# Variants of a nanobody against RusA

The target is crossover junction endodeoxyribonuclease RusA.

Target sequence: MKQRFEIPYKPDSMNTHWRIAKNGGQYLSKAGREFRDNVQNYIKLYKYKTYEKSVKVKLDLYFADKRTRDLDNYFKGILDSFKGFLYVDDKQIDKIEATKHIGAGKNYFIIEVEELQ

Starting nanobody, numbered sequentially along the chain: DVQLVESGGGLVQPGGSLRLSCAASGFTFSDYVMGWFRQAPGKEREFIGAINWNGGFTFYAVSVKGRFTISRDNSKNTLYLQMNSLRPEDTAVYYCAATRVDSDGPLSAWGYWGQGTLVTVSS

Every structure and effect described here comes from computer modelling of the interface, not from measurement.

## Ile51 to Leu, Arg100 to Lys and Ser108 to Asp

Swapping Ile51 to Leu in CDR2, with Arg100 to Lys and Ser108 to Asp in CDR3, probably impairs binding, according to the prediction. Neither this mutant nor the starting design can be placed reliably on the target, so no contacts explain the decline. The starting design stays.

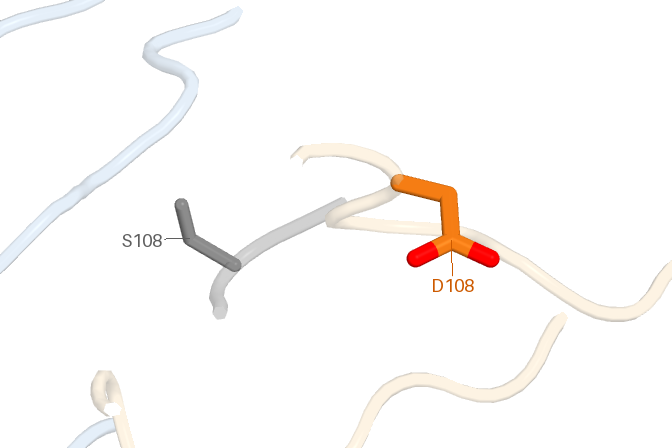
Ser108 to Asp, with the old binder laid onto the new pose, shows the old side chain in gray and the new in orange, while target residues, blue elsewhere, are too distant to draw. The close-ups each come from a single predicted structure, whose polar contacts are dashed; the text counts only contacts that most of the models share.

## Phe59 to Met, Asp104 to Trp and Pro106 to Leu

Were the binder to take on Phe59 to Met, Asp104 to Trp and Pro106 to Leu, the predicted result would be a large improvement in binding. A definite pose appears, with Met59 of CDR2 against the target's helical Asn41, Tyr42 and Leu45. In CDR3, Trp104 meets target Met1, Lys49 and Tyr51, while Leu106 grazes target Arg4. Hydrophobic burial may help, but no single swap can take the credit. All three carry forward.

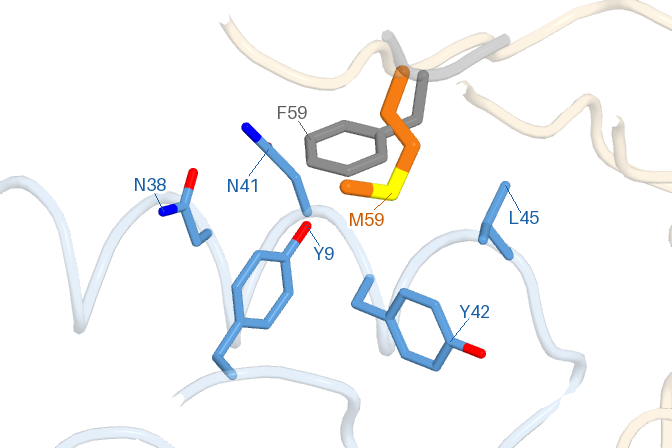
Phe59 to Met is shown with target Tyr9, Asn38, Asn41, Tyr42 and Leu45.

## Val101 to Ala

Given Val101 to Ala, the mutant is expected to surpass the best design so far in binding. Both versions of this CDR3 residue lie against target Lys47 and share a backbone hydrogen bond with it. Valine's branches seem dispensable, though the unchanged contacts leave the gain unexplained. Ala101 is kept.

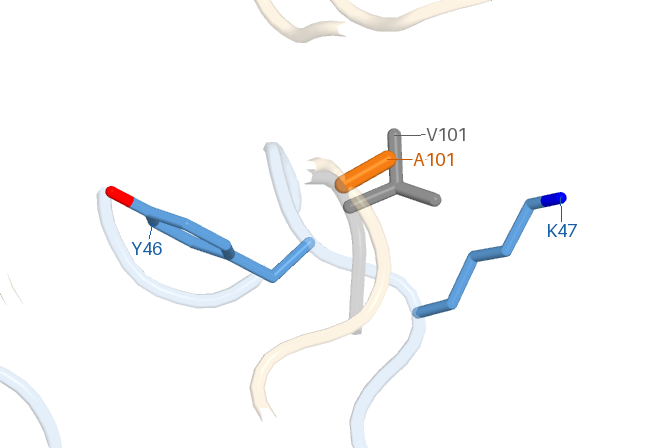
Val101 to Ala appears beside target Tyr46 and Lys47.

## Phe57 to Thr, Met59 to Phe and Trp104 to Asp

Introduce Phe57 to Thr, Met59 to Phe and Trp104 to Asp, and predicted binding improves. The pose shifts. In CDR2, the smaller Thr57 keeps target Asn41 and Lys44 but releases Leu45. The restored Phe59 keeps target Tyr42 and Leu45 and trades Asn41 for Pro8 and Asn38. Asp104, also restored, exchanges tryptophan's broad packing for a salt bridge with target Arg4.

Elsewhere, binder Phe47 reaches target Pro8, and hydrogen bonds link binder Lys65 to target Asn38 and binder Gly105 to the target's Arg4 backbone. Binder Ser108 and Trp110 lose target Phe5 and Tyr42, respectively. The swaps cannot be judged separately, and all are kept.

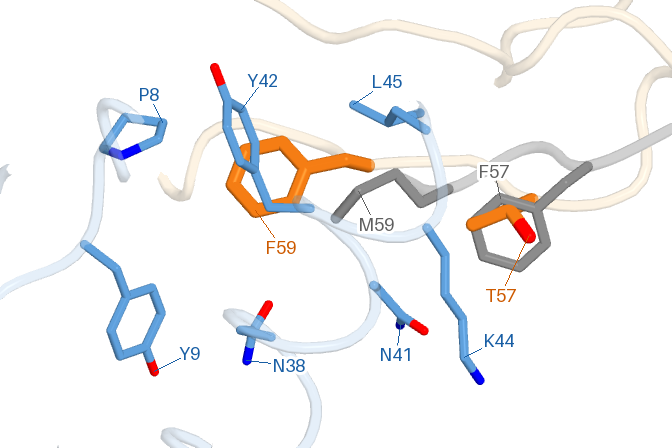
Met59 to Phe and Phe57 to Thr are shown with target Pro8, Asn38, Asn41, Tyr42, Lys44 and Leu45.

## Trp110 to Tyr

Trp110 to Tyr probably improves binding, as modelled. Either ring at this CDR3 position only brushes target Tyr46, so the contacts do not reveal why the smaller one fares better. Tyr110 joins the best design so far.

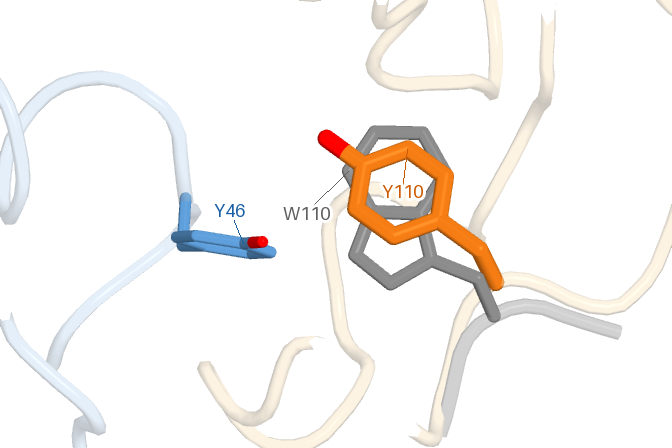
Trp110 to Tyr appears near target Tyr46.

## Thr57 to Ile, Thr99 to Val and Tyr110 to Trp

Were the binder to adopt Thr57 to Ile, Thr99 to Val and Tyr110 to Trp, predicted binding would stay about the same. Ile57 still rests on target Asn41 and Lys44, and Val99 of CDR3 on target Tyr46, which Trp110 skims. Neither threonine hydroxyl seems essential, although a gain could be masking the cost of restoring tryptophan. None is adopted.

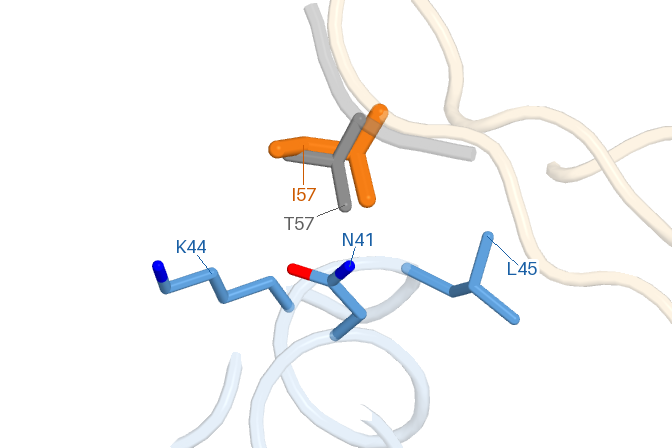
Thr57 to Ile is shown with target Asn41, Lys44 and Leu45.

## Gly105 to Asp

Given Gly105 to Asp, binding is expected to fall far short of the best design so far. The glycine backbone in CDR3 hydrogen bonds to the backbones of target strand residues Arg4 and Glu6, and also to target Tyr42. Aspartate loses these bonds and scarcely reaches Arg4, while binder Phe47 leaves target Pro8 and Tyr42. Such close strand pairing likely leaves no room for a side chain. Gly105 stays.

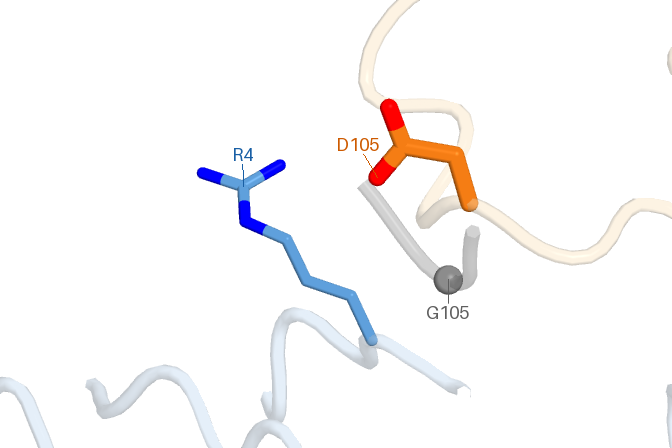
Gly105 to Asp appears with target Arg4, the old binder laid onto the new pose.

## Leu106 to His

Introduce Leu106 to His and what you get is a predicted decline in binding. Leucine lies across target Arg4 and Glu6, whereas histidine keeps only Glu6 and hydrogen bonds to it. Neighboring binder Gly105 and Leu107 lose their backbone hydrogen bonds to that strand, a cost the new bond apparently cannot repay. Leu106 stays.

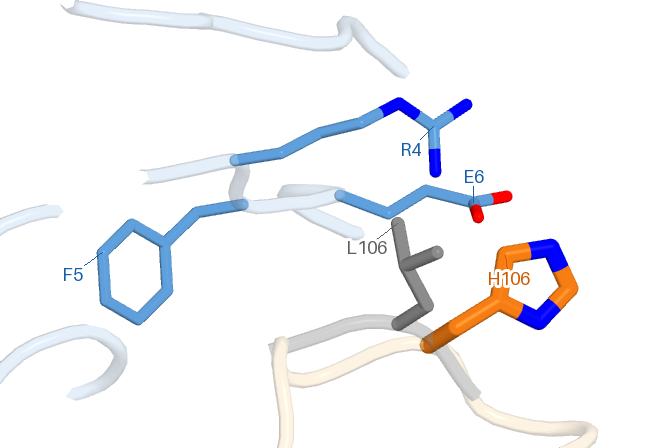
Leu106 to His is shown with target Arg4, Phe5 and Glu6.

## Asp104 to Tyr

Asp104 to Tyr probably weakens binding, by the model's estimate. Tyrosine contacts target Gln3 and hydrogen bonds to the target's Lys2 backbone, but the salt bridge with Arg4 disappears, and binder Leu107 parts from target Glu6. In this pose, a negative charge seems more useful than a ring. Asp104 stays.

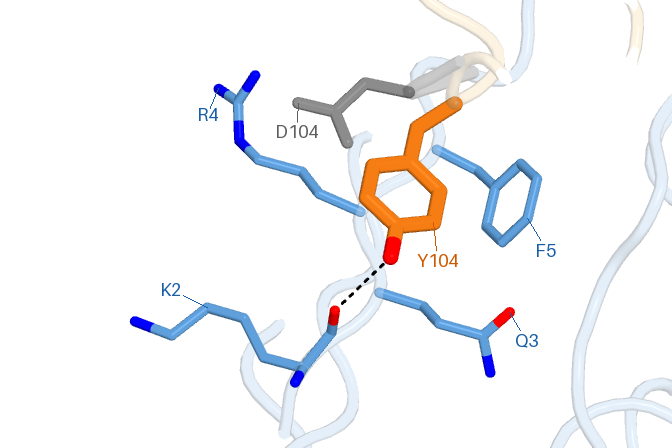
Asp104 to Tyr appears with target Lys2, Gln3, Arg4 and Phe5.

## Asp104 to Glu

Were the binder to take on Asp104 to Glu, computed binding would hardly change. The longer acid preserves the salt bridge with target Arg4 and also leans against that residue, suggesting that charge matters more than exact reach. The swap is not carried forward.

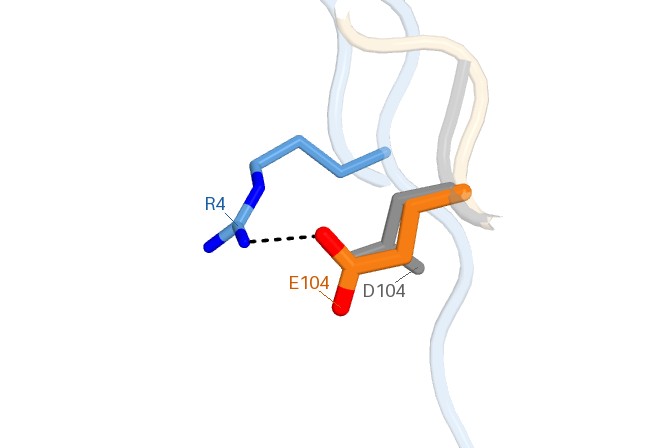
Asp104 to Glu is shown beside target Arg4.

## Thr57 to Asn

Given Thr57 to Asn, the mutant is expected to bind about as well as the best design so far. Asparagine keeps target Lys44 but loses target Asn41, which binder Phe59 picks up, perhaps in compensation. Thr57 stays.

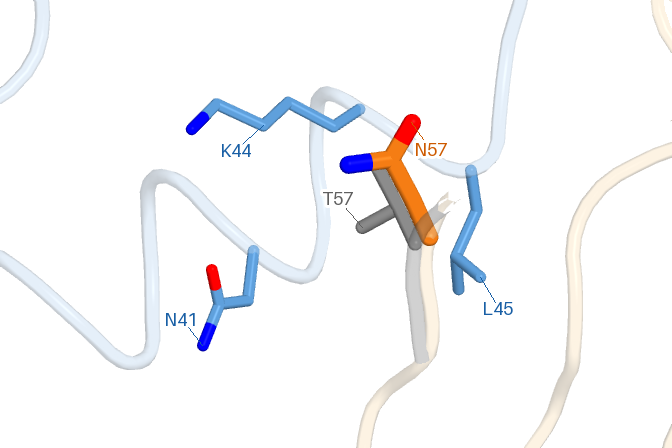
Thr57 to Asn appears with target Asn41, Lys44 and Leu45.

## Asn52 to Glu, Asp104 to Phe and Leu106 to Met

Introduce Asn52 to Glu, Asp104 to Phe and Leu106 to Met, and predicted binding drops sharply. Beforehand, Asn52 of CDR2 touches target Leu45, Asp104 pairs with target Arg4, and Leu106 covers target Arg4 and Glu6. The mutant has no dependable pose, so blaming a charge beside hydrophobic Leu45 or the missing acid at 104 is conjecture. All are dropped.

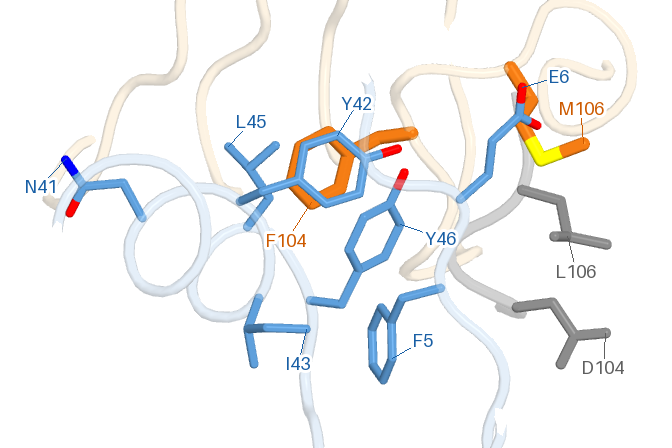
Leu106 to Met and Asp104 to Phe, laid onto the earlier design's pose, appear with target residues including Phe5, Glu6, Tyr42 and Leu45.

## Arg100 to Tyr, Asp104 to Asn and Tyr110 to Met

Together, Arg100 to Tyr, Asp104 to Asn and Tyr110 to Met probably impair binding severely, the model predicts. Tyr100, like arginine, only grazes target Tyr46, and Met110 loses even that faint contact. Neutral Asn104 cannot form the salt bridge with target Arg4, and binder Phe47 leaves target Pro8 and Tyr42. The lost charge pairing plausibly contributes, but is not isolated here. None is kept.

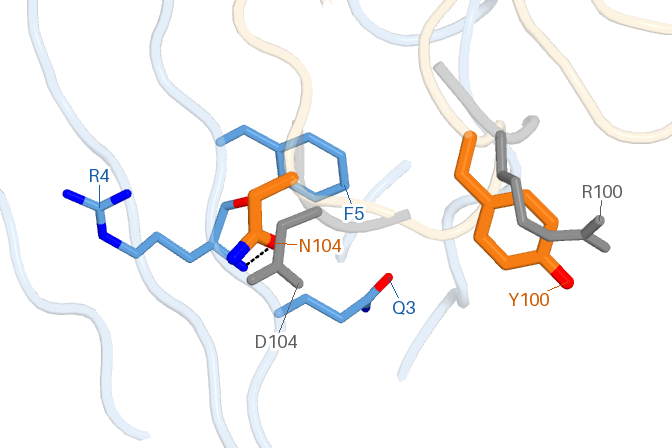
Asp104 to Asn and Arg100 to Tyr are shown with target Gln3, Arg4 and Phe5.

## Val33 to Ile, Asp104 to Asn and Gly105 to Arg

Were the binder to adopt Val33 to Ile, Asp104 to Asn and Gly105 to Arg, the result would be a large predicted loss of binding. Ile33 in CDR1 retains valine's contacts with target Leu45 and Tyr46. Asn104, however, trades the salt bridge for contact with target Met1, and Arg105 forfeits glycine's backbone hydrogen bonds. The damage likely centers on CDR3, and the mutant is set aside.

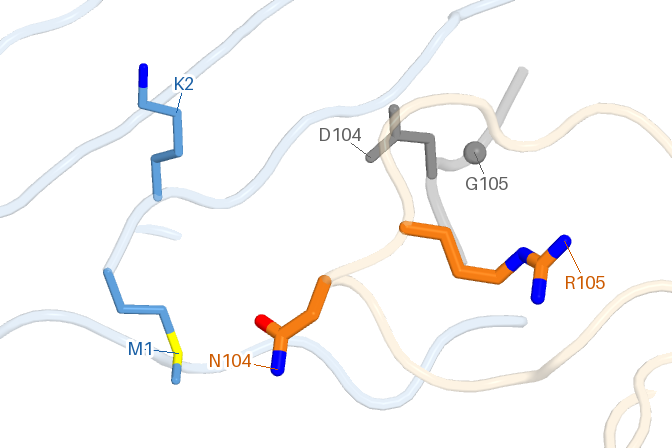
Gly105 to Arg and Asp104 to Asn appear with target Met1 and Lys2, the old binder laid onto the new pose.

## Phe59 to Val, Gly105 to Ile and Leu106 to Ala

Given Phe59 to Val, Gly105 to Ile and Leu106 to Ala, expected binding falls far below the best design so far. In a shifted pose, Val59 contacts target Asn41, Tyr42 and Leu45 but misses Pro8 and Asn38. Ile105 loses the strand pairing, Ala106 finds no lasting partner, and binder Asp104 loses its salt bridge. This again fits a need for glycine, though all three swaps may contribute. None is kept.

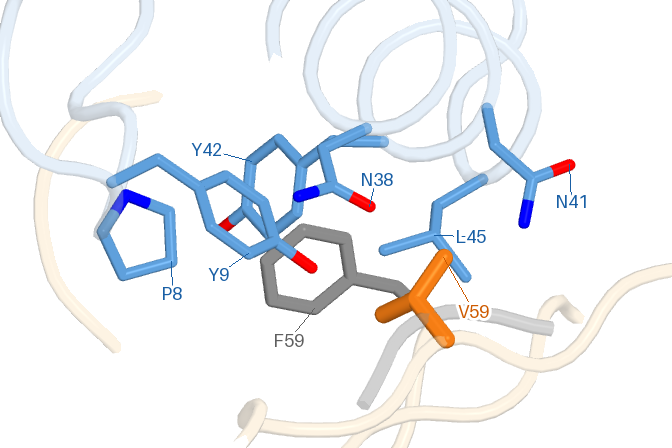
Phe59 to Val is shown with target Pro8, Tyr9, Asn38, Asn41, Tyr42 and Leu45.

## Val33 to Ser

Introduce Val33 to Ser and modelled binding declines. Serine still touches target Leu45 and hydrogen bonds to its backbone, but gives up target Tyr46. The pose shifts, and although binder Thr99 gains a hydrogen bond to Tyr46, binder Phe47 leaves target Pro8 and Tyr42. Nonpolar packing seems to suit this patch better than added hydrogen bonds. Val33 stays.

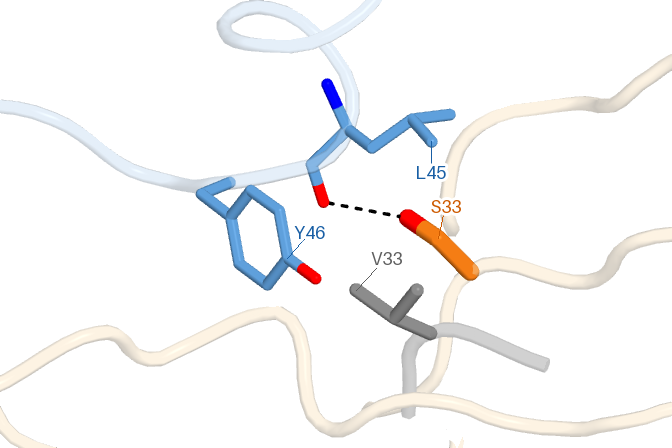
Val33 to Ser appears with target Leu45 and Tyr46.

## Val33 to Ile, Arg100 to Asn and Tyr110 to Lys

Val33 to Ile, Arg100 to Asn and Tyr110 to Lys probably weaken binding greatly, as computed. Ile33 keeps target Leu45 and Tyr46, while positions 100 and 110 lose their marginal contact with Tyr46. Binder Asp104 gains contacts with target Phe5 and Glu6, but binder Trp53 loses target Leu45, and binder Phe47 loses target Pro8 and Tyr42. These indirect losses may explain the result without identifying the responsible swap. None is adopted.

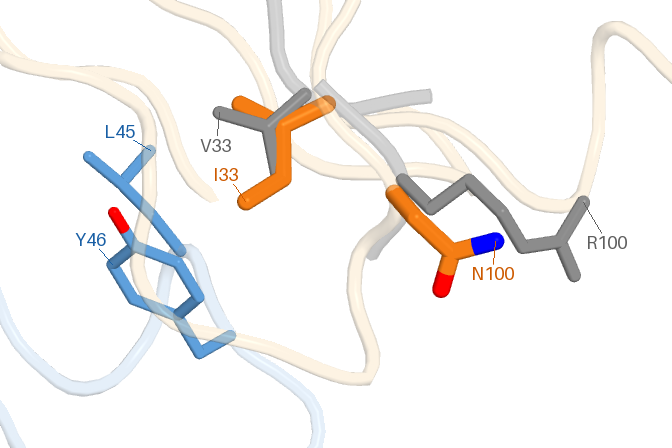
Val33 to Ile and Arg100 to Asn are shown with target Leu45 and Tyr46.

## The final design and what RusA asks of a binder

The best design overall carries Phe57 to Thr, Val101 to Ala, Pro106 to Leu and Trp110 to Tyr. It has a confidently modelled interface and is predicted to bind far better than the start.

Final sequence: DVQLVESGGGLVQPGGSLRLSCAASGFTFSDYVMGWFRQAPGKEREFIGAINWNGGTTFYAVSVKGRFTISRDNSKNTLYLQMNSLRPEDTAVYYCAATRADSDGLLSAYGYWGQGTLVTVSS

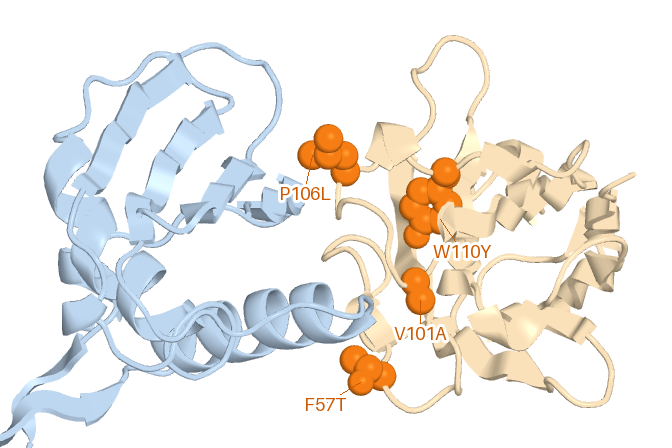
The whole complex shows the target in pale blue and the binder in pale orange, with side chains that differ from the start as orange spheres.

Along the target's Arg4 to Glu6 strand, the predictions favor a CDR3 with an acid at 104 for the salt bridge, glycine at 105 for backbone pairing, and leucine at 106 for packing, with binder Leu107 also holding target Glu6.

Around the target helix, they favor a largely nonpolar surface. Binder Phe47 and Phe59 cover target Pro8 and Tyr42, while binder Val33 and Trp53 cover target Leu45 and Tyr46. Alanine is preferred to valine at binder position 101, whose backbone pairs with target Lys47, and tyrosine to tryptophan at 110. Position 57 appears tolerant.

The predictions argue against adding a side chain at 105, removing the charge at 104 in this pose, or trading nonpolar packing at 33 or 106 for a new hydrogen bond.